# Side-chain swaps in a minibinder against an alphaproteobacterial excisionase

## The starting design

The starting design is a 94-residue minibinder modelled against an excisionase from Alphaproteobacteria. The target sequence may represent one domain of the protein.

Target: MPGADRLISTREAAEVLGVSSSYLAKSRLTGEGPRFIKIGARVLYRPSDLDAWLSERSRSSTAEYDAAS

Starting design: QGLSAAELEAKIEKGDLSKETVRWVVGYLRSLADDLEEEYPGPEILDWVVVDENGEEHPLRMSKSVFEKMKEMAEKDPDLAAAIEYLEKFGKLQ

The predicted pose of the binder on its target:
């Protein structure tokens, strides 16, 4: 039975977010993407962390981003 | 902070081998290769190295099938295309 917070790959996360795997790979270096889990070279995402990241983006504005910095 | 395609193209034109630029390119391609290795395993390994302006070596190792997939992805991703161009121009296979 699938769990609500099973770990998923970068490819699966990219599909969920509607972005490229390349975008996510780059986001890990810049720190601008969702939280991730790294076990050796393997990168995994929790669906709840993807939802949290999307929620922040859906409420943000340019003024809100500037104020938060 | 990332380097855009335009910024990387300018660095390629100037022959910019600064440590910061080399670290960005190698780091970006390493991060993407790590994601792809499970899906694109292969027996042949490409062992790139980029030597920066200070003589420091920045290795980048990946399967050939991963590199070929990256080049395919680059057709739709200017930032990735520029990073690969940088690697191919200034890197050496060992």
């Amino acid at each position: 039975m699938p769990g609500a917070d099973r770990l998923i790959s970068t490819r699966e996360a990219a599909e969920v977010l509607g972005v490229s795997s390349s975008y996510l790979a780059k986001s890990r270096l810049t720190g601008e993407g969702p939280r991730f889990i790294k076990i050796g070279a393997r990168v995994l995402y929790r669906p709840s962390d993807l939802d949290a990241w999307l929620s922040e983006r859906s409420r943000s504005s340019t003024a809100e981003y500037d104020a938060a910095s | 902070q990332g380097l855009s395609a335009a910024e990387l193209e300018a660095k390629i034109e100037k022959g910019d081998l600064s440590k910061e630029t080399v670290r960005w390119v190698v780091g970006y391609l390493r991060s993407l290769a790590d994601d792809l290795e499970e899906e694109y395993p292969g027996p042949e390994i490409l062992d790139w190295v980029v030597v920066d302006e200070n003589g420091e070596e920045h290795p980048l190792r990946m399967s050939k099938s991963v590199f070929e997939k990256m080049k395919e992805m680059a057709e739709k991703d200017p930032d990735l295309a520029a990073a690969i161009e940088y690697l191919e121009k200034f890197g050496k296979l060992q």

All structures here are predicted, and every change in binding is a computed judgement of the modelled interface, not a measurement.

The binder sits on the target mainly through helix 2. At one end, binder W24 rests against target K26, L29 and T30, while binder Y28 lies against target K26 and hydrogen-bonds to S22. In the middle, binder S31 and L32 meet target A25, and S31 also hydrogen-bonds to target R28 and the backbone of A25.

The far end of the helix is acidic. Binder D34, D35, E38 and E39 form salt bridges with target K38, R28, R42 and R11, respectively. D34 also touches target A41, and D35 hydrogen-bonds to target T10. Outside this helix, binder D77 hydrogen-bonds to target S22 and binder D79 pairs with target K26.

Each round alters the current lead, initially the starting design, and is compared with it. Swaps always refer to binder residues.

## Round 1: L80F

One would expect the L80F variant to bind more weakly than the current lead. Binder L80, in helix 4, only grazes target S22, and phenylalanine makes no lasting contact in its place. The hydrogen bond from binder Y28 to S22 also disappears. The rigid ring may disturb the neighbouring packing without adding anything of its own. The swap is dropped.

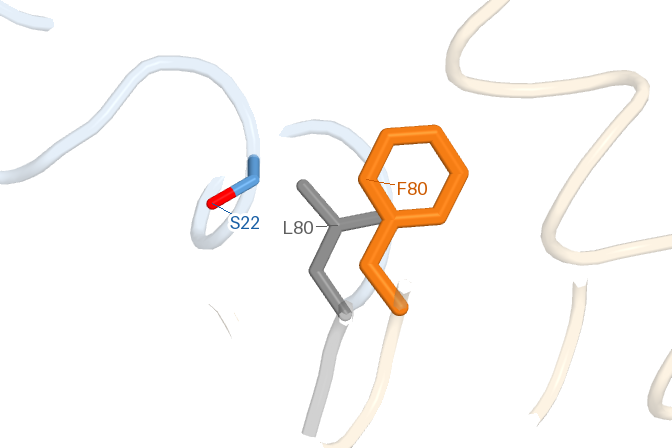
L80F beside target S22, with the old side chain in gray, the new one in orange and the target in blue. Throughout, dashed lines are the polar contacts of just the one model drawn; the discussion ignores those that don't recur across predictions.

## Round 2: S31D

If S31D goes ahead, the current lead is predicted to remain by far the better binder. Binder S31 fits closely against target A25 and hydrogen-bonds to its backbone and to target R28. With aspartate, the complex cannot be modelled reliably. An acid near an arginine might seem attractive, but a carboxylate is larger than a hydroxyl, costly to bury and unable to donate a hydrogen bond, which probably suits this close fit poorly. Serine stays.

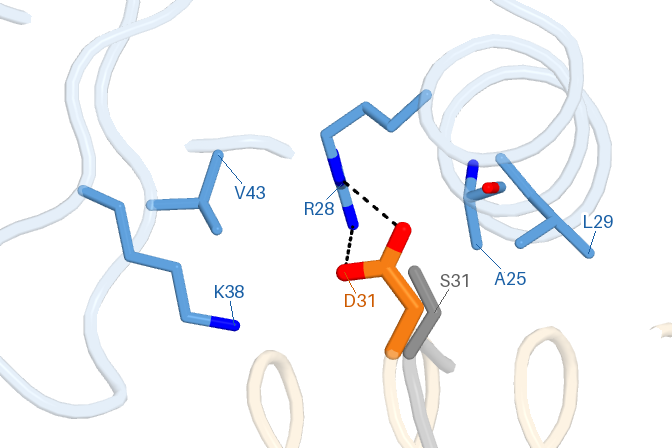
S31D with target A25, R28, L29, K38 and V43.

## Round 3: D79N

Introducing D79N is predicted to lower binding. Binder D79, in helix 4, forms a salt bridge with target K26, and the asparagine variant has no dependable placement on the target. Because the amide keeps roughly the shape of aspartate but lacks its charge, the result suggests that the charge matters opposite this lysine. D79 is retained.

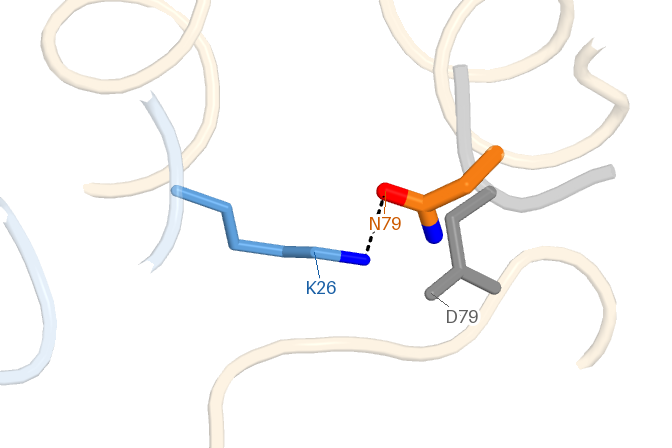
D79N and target K26.

## Round 4: W24F+Y28W+D34E

W24F+Y28W+D34E merits a look, because it is predicted to improve binding. All three swaps lie in helix 2. The smaller F24 keeps contact with target K26 and L29 but gives up T30. Where tyrosine lay against K26, W28 spreads across target S22, A25 and K26, and its hydrogen bond goes to the backbone of S22. E34 preserves the salt bridge to target K38 and the contact with A41. Meanwhile, binder S31 loses its packing and hydrogen bond with A25.

The broad indole, which offers both a flat surface and a hydrogen-bond donor, is a plausible source of the gain, but the swaps cannot be separated here. The variant becomes the current lead.

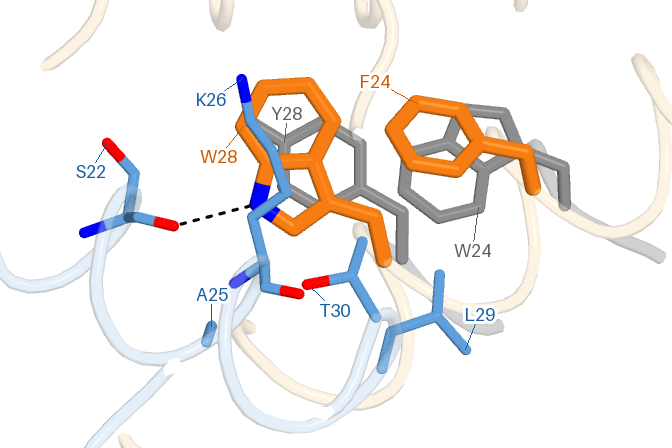
Y28W and W24F with target S22, A25, K26, L29 and T30.

## Round 5: D35E+E38H+L80M

The D35E+E38H+L80M variant's predicted grip on the target is much looser than before. In the current lead, binder D35 engages both target T10 and R28, binder E38 pairs with target R42, and binder L80 rests on target S22. The variant yields no trustworthy complex. Lengthening D35 could move its carboxylate out of register with its partners, though either of the other swaps may contribute. None is kept.

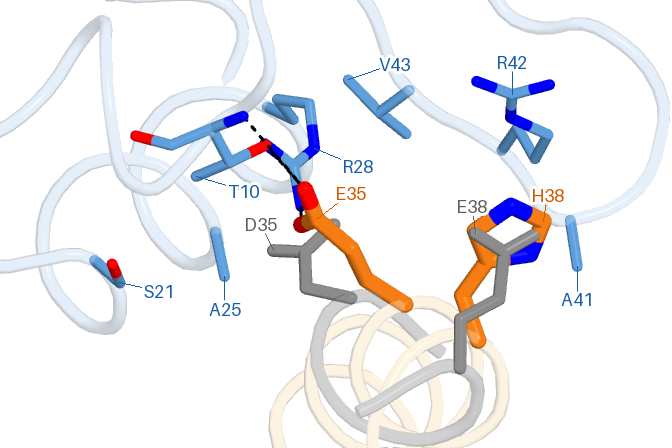
D35E and E38H with target T10, S21, A25, R28, A41, R42 and V43.

## Round 6: G2Y+W28D

The G2Y+W28D variant would be expected to bind far more weakly than the current lead. Binder G2, in the N-terminal loop, merely brushes target K26 and T30, whereas binder W28 covers S22, A25 and K26. No convincing binding arrangement emerges for the variant. Replacing the indole with a short acid removes both its packing surface and its donor group, which is the likelier cause, although the added bulk at position 2 is not tested alone. Both swaps are discarded.

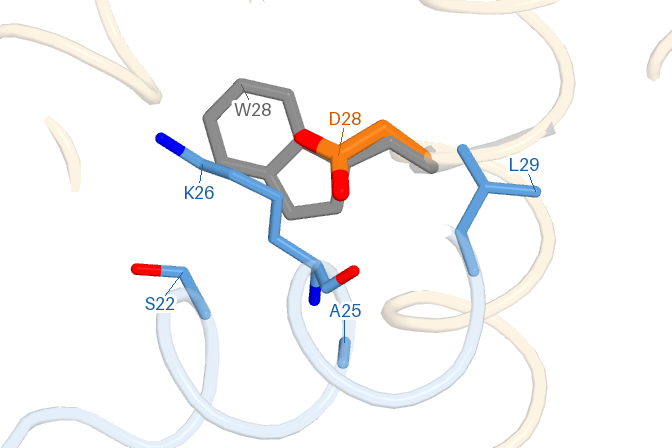
W28D with target S22, A25, K26 and L29, the variant laid onto the earlier design's pose.

## Round 7: S31T

If S31T goes ahead, the current lead is expected to remain the better binder. Threonine packs against target A25 but does not keep the serine's hydrogen bond to target R28, and binder E34 loses contact with target A41. The extra methyl group may reorient the hydroxyl or nudge the helix. Together with S31D, this suggests that the site has little room for anything larger than serine, which is retained.

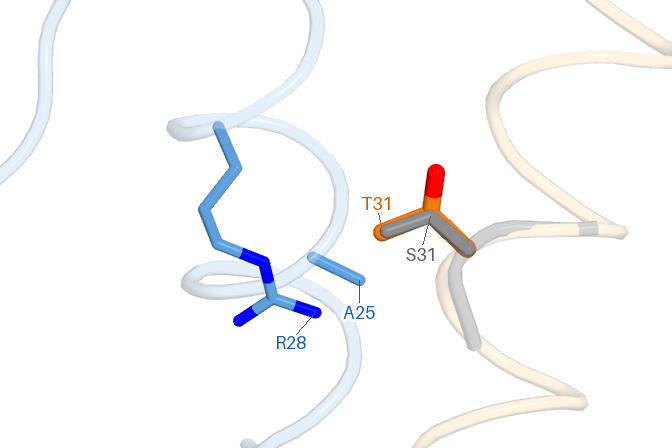
S31T with target A25 and R28.

## Round 8: F24Y+W28Y+V50I

Introducing F24Y+W28Y+V50I is predicted to weaken binding. Y24 meets target K26 and L29 just as phenylalanine does, and binder position 50, in strand 1, has no stable target contact with either side chain. The clearest change is at position 28, where tyrosine still lies against target S22 and K26 but loses A25 and the hydrogen bond to the S22 backbone. Binder S31 regains its contacts with A25, apparently without making up the difference. The current lead is unchanged.

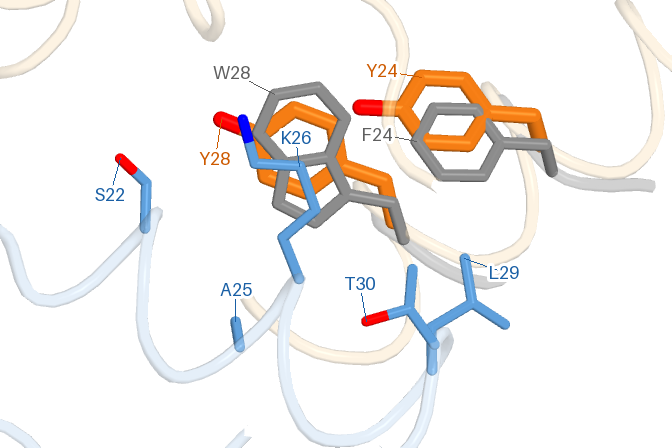
W28Y and F24Y with target S22, A25, K26, L29 and T30.

## Round 9: Q1Y+L3Y+W28Y

Q1Y+L3Y+W28Y merits a look, because it is predicted to impair binding. In the N-terminal loop, Y1 only skims target T30, and the backbone hydrogen bond from binder Q1 to target E32 is lost. Y3, like the leucine, hardly reaches target K26. Y28 returns to its starting contacts, lying against K26 and hydrogen-bonding to target S22, while binder S31 again recovers A25.

W28Y is common to this round and the previous one, which supports a preference for tryptophan without isolating it. These swaps are not carried forward.

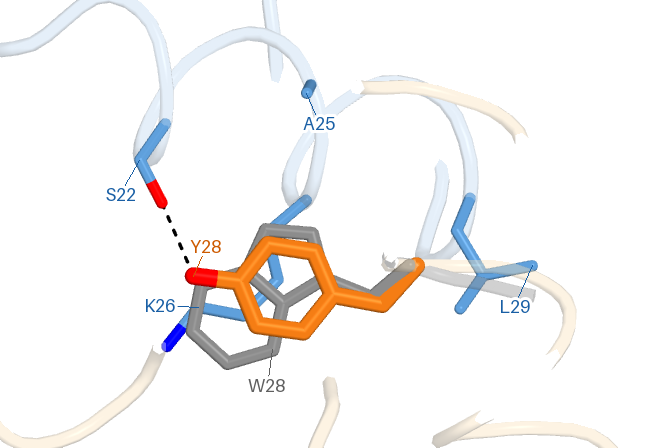
W28Y with target S22, A25, K26 and L29.

## Round 10: L3A

The L3A variant's predicted grip is about the same as before. Leucine and alanine at this binder loop position both make only glancing contact with target K26, so the larger side chain seems to contribute little. The current lead keeps L3.

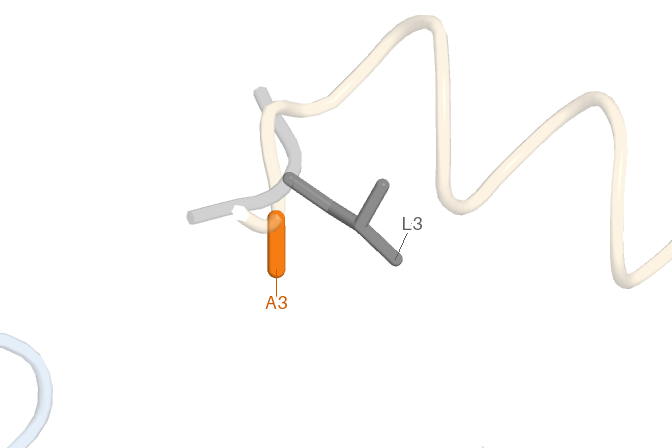
L3A, with no target residue close enough to be drawn.

## Round 11: E34Y+M73L

One would expect the E34Y+M73L variant to bind much more weakly than the current lead. Y34 still rests on target A41 but cannot form the salt bridge to target K38. In binder helix 3, L73 loses the faint contact that methionine has with target S21 and S22. The missing charge pair is the more evident explanation, although a branched leucine could also alter the binder's own packing. Neither swap is adopted.

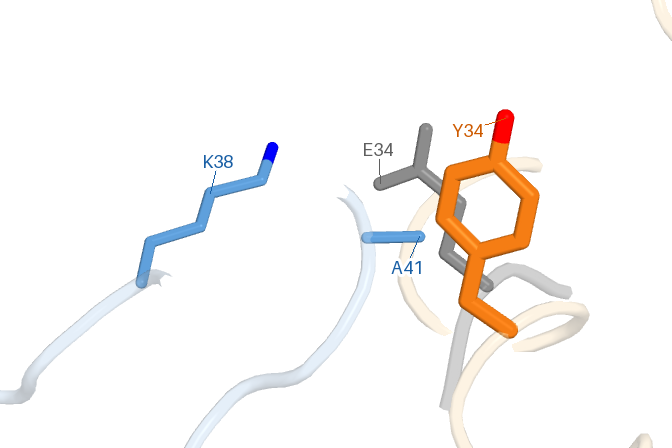
E34Y with target K38 and A41.

## Round 12: E38R

If E38R goes ahead, the current lead is predicted to be outperformed. The swap replaces the salt bridge between binder E38 and target R42 with two positive side chains close together, so the contacts do not explain the gain. Arginines can stack through their flat guanidinium groups despite their like charge, but that is only a possibility here. The E38R variant becomes the current lead.

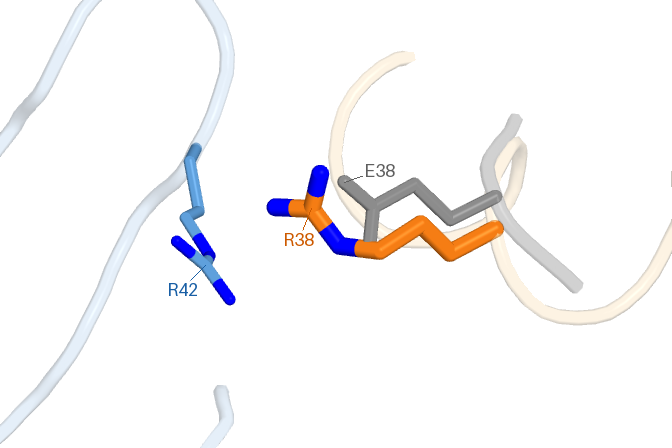
E38R and target R42.

## Round 13: R38K

Introducing R38K is predicted to reduce binding. Lysine also places a positive charge near target R42, and the only contact gained is at a distance, between binder Q1 and target E32. Positive charge alone therefore seems insufficient to account for the advantage of arginine, whose planar end group may sit more comfortably against R42. R38 stays.

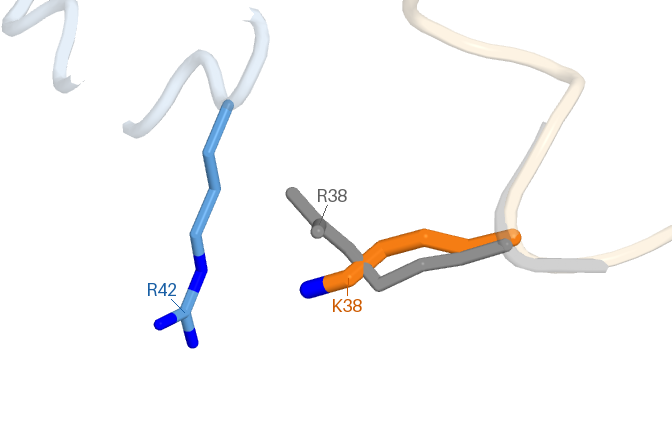
R38K and target R42.

## Round 14: L32I+S65K

L32I+S65K merits a look, because it is predicted to strengthen binding. In helix 2, binder L32 touches target S21, S22 and A25, whereas I32 keeps only S22. Its neighbour S31 regains packing against A25 and loses the hydrogen bond to target R28. Binder position 65, in helix 3, makes no persistent target contact as serine or lysine.

These contacts offer no clear reason for the gain. Isoleucine might let helix 2 settle differently, or lysine might act through the binder's fold, and neither is tested alone. Both enter the current lead.

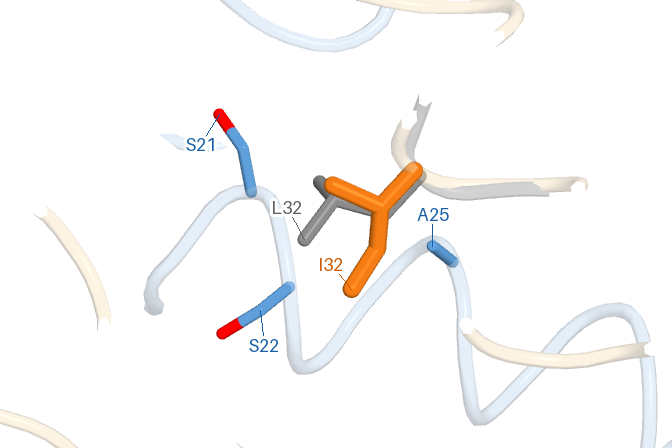
L32I with target S21, S22 and A25.

## Round 15: G2S

The G2S variant's modelled grip is neither appreciably tighter nor looser than before. Serine, like glycine, just brushes target K26 and T30 from the binder's N-terminal loop. A small polar side chain appears to be tolerated at this edge without being useful. G2 is kept.

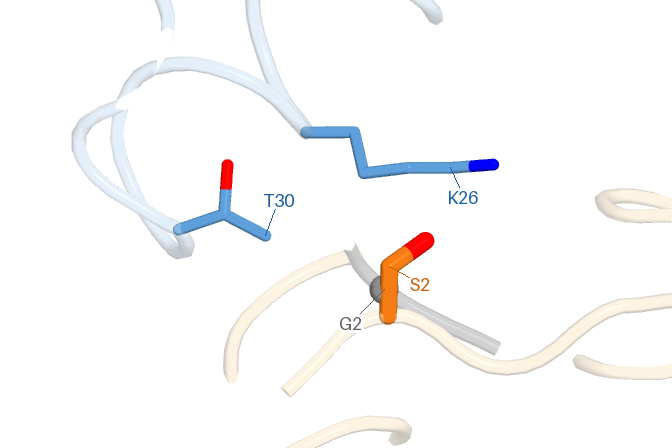
G2S with target K26 and T30.

## Round 16: W48F

The W48F variant would be expected to bind about as tightly as the current lead. Binder position 48 lies in strand 1, where neither ring makes sustained contact with the target. Exchanging one aromatic for another there seems to leave the binding face undisturbed. The current lead retains W48.

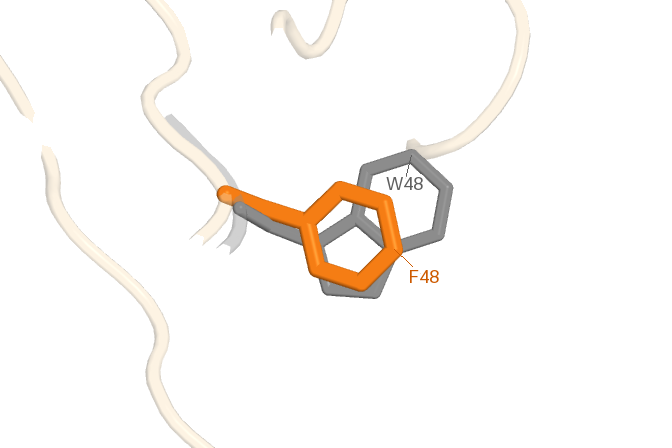
W48F, with no target residue near enough to appear.

## Round 17: G27L+E34I+D35Q

If G27L+E34I+D35Q goes ahead, the current lead is predicted to be much the stronger binder. The variant cannot be placed on the target with confidence. It removes the charges with which binder E34 and D35 pair with target K38 and R28, and it adds bulk at binder G27, which lightly touches target L29. Neutralizing adjacent acids opposite a basic surface is a likely cause, though crowding at position 27 may add to it. All three swaps are dropped.

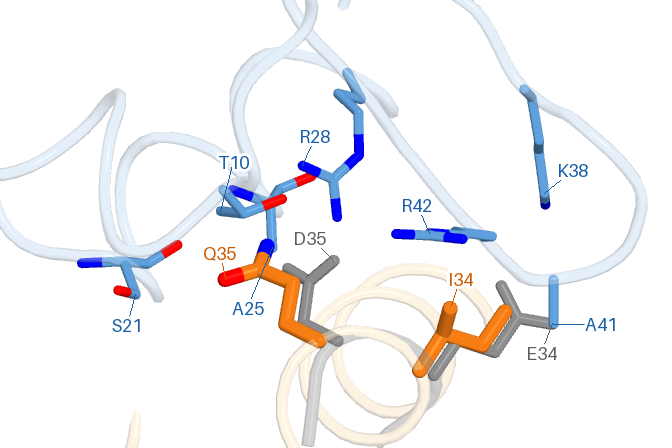
D35Q and E34I with target T10, S21, A25, R28, K38, A41 and R42, the variant laid onto the earlier design's pose.

## Round 18: Q1K+E39H+D79E

Introducing Q1K+E39H+D79E is predicted to lower binding sharply. In the current lead, binder Q1 sits loosely by target K26, T30 and E32, binder E39 pairs with target R11, and binder D79 pairs with target K26. The variant gives no reliable model of the complex. Histidine removes the negative charge facing R11, and glutamate keeps the charge facing K26 but changes its reach. Either could matter, as could the new lysine. The current lead stands.

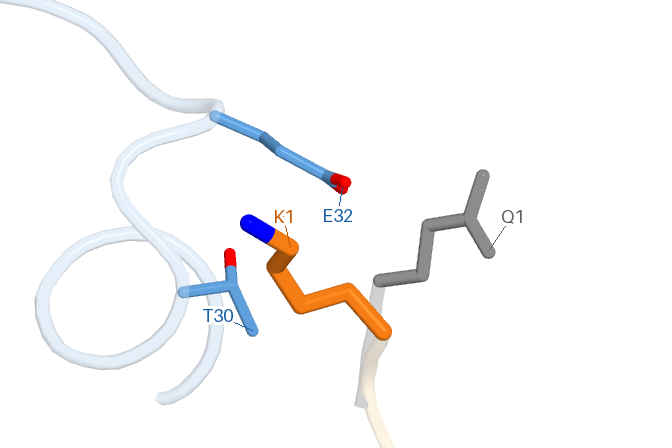
Q1K with target T30 and E32.

## The final design

The best design overall comes from round 14 and carries W24F+Y28W+L32I+D34E+E38R+S65K. It is predicted to bind far better than the starting design, and its interface is modelled with confidence.

Final design: QGLSAAELEAKIEKGDLSKETVRFVVGWLRSIAEDLEREYPGPEILDWVVVDENGEEHPLRMSKKVFEKMKEMAEKDPDLAAAIEYLEKFGKLQ

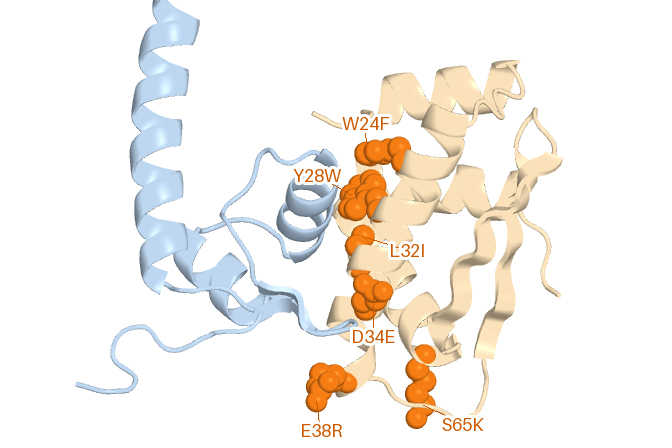
The final complex, with the target in pale blue, the binder in pale orange and the side chains that differ from the start as orange spheres.

## What this target wants from a binder

The predictions favor a helix with aromatic side chains at one end and acids toward the other. Binder F24 lies on target K26 and L29, and W28 covers target S22, A25 and K26 while hydrogen-bonding to the S22 backbone. Every variant that gives up this tryptophan is predicted to bind less well, although each carries other swaps. Binder position 31, against target A25, favors a small serine over threonine and especially aspartate. Next to it, the aliphatic I32 meets target S22, though its benefit is not separated from that of K65.

The target's basic residues are largely met by binder acids: E34 with K38, D35 with R28 (and with the hydroxyl of T10), E39 with R11, and D79 with K26. Binder D77 adds a hydrogen bond to target S22. The evidence for charge is most direct at D79 and comes from combined swaps at positions 34, 35 and 39. Binder position 38 is the exception, where arginine, which packs against target R42 in the final model, is favored over both glutamate and lysine.

The predictions argue against neutralizing the other paired acids, enlarging position 31, shrinking the ring at position 28 or placing phenylalanine at position 80. The modest swaps G2S, L3A and W48F, at or beyond the edge of the interface, make little predicted difference.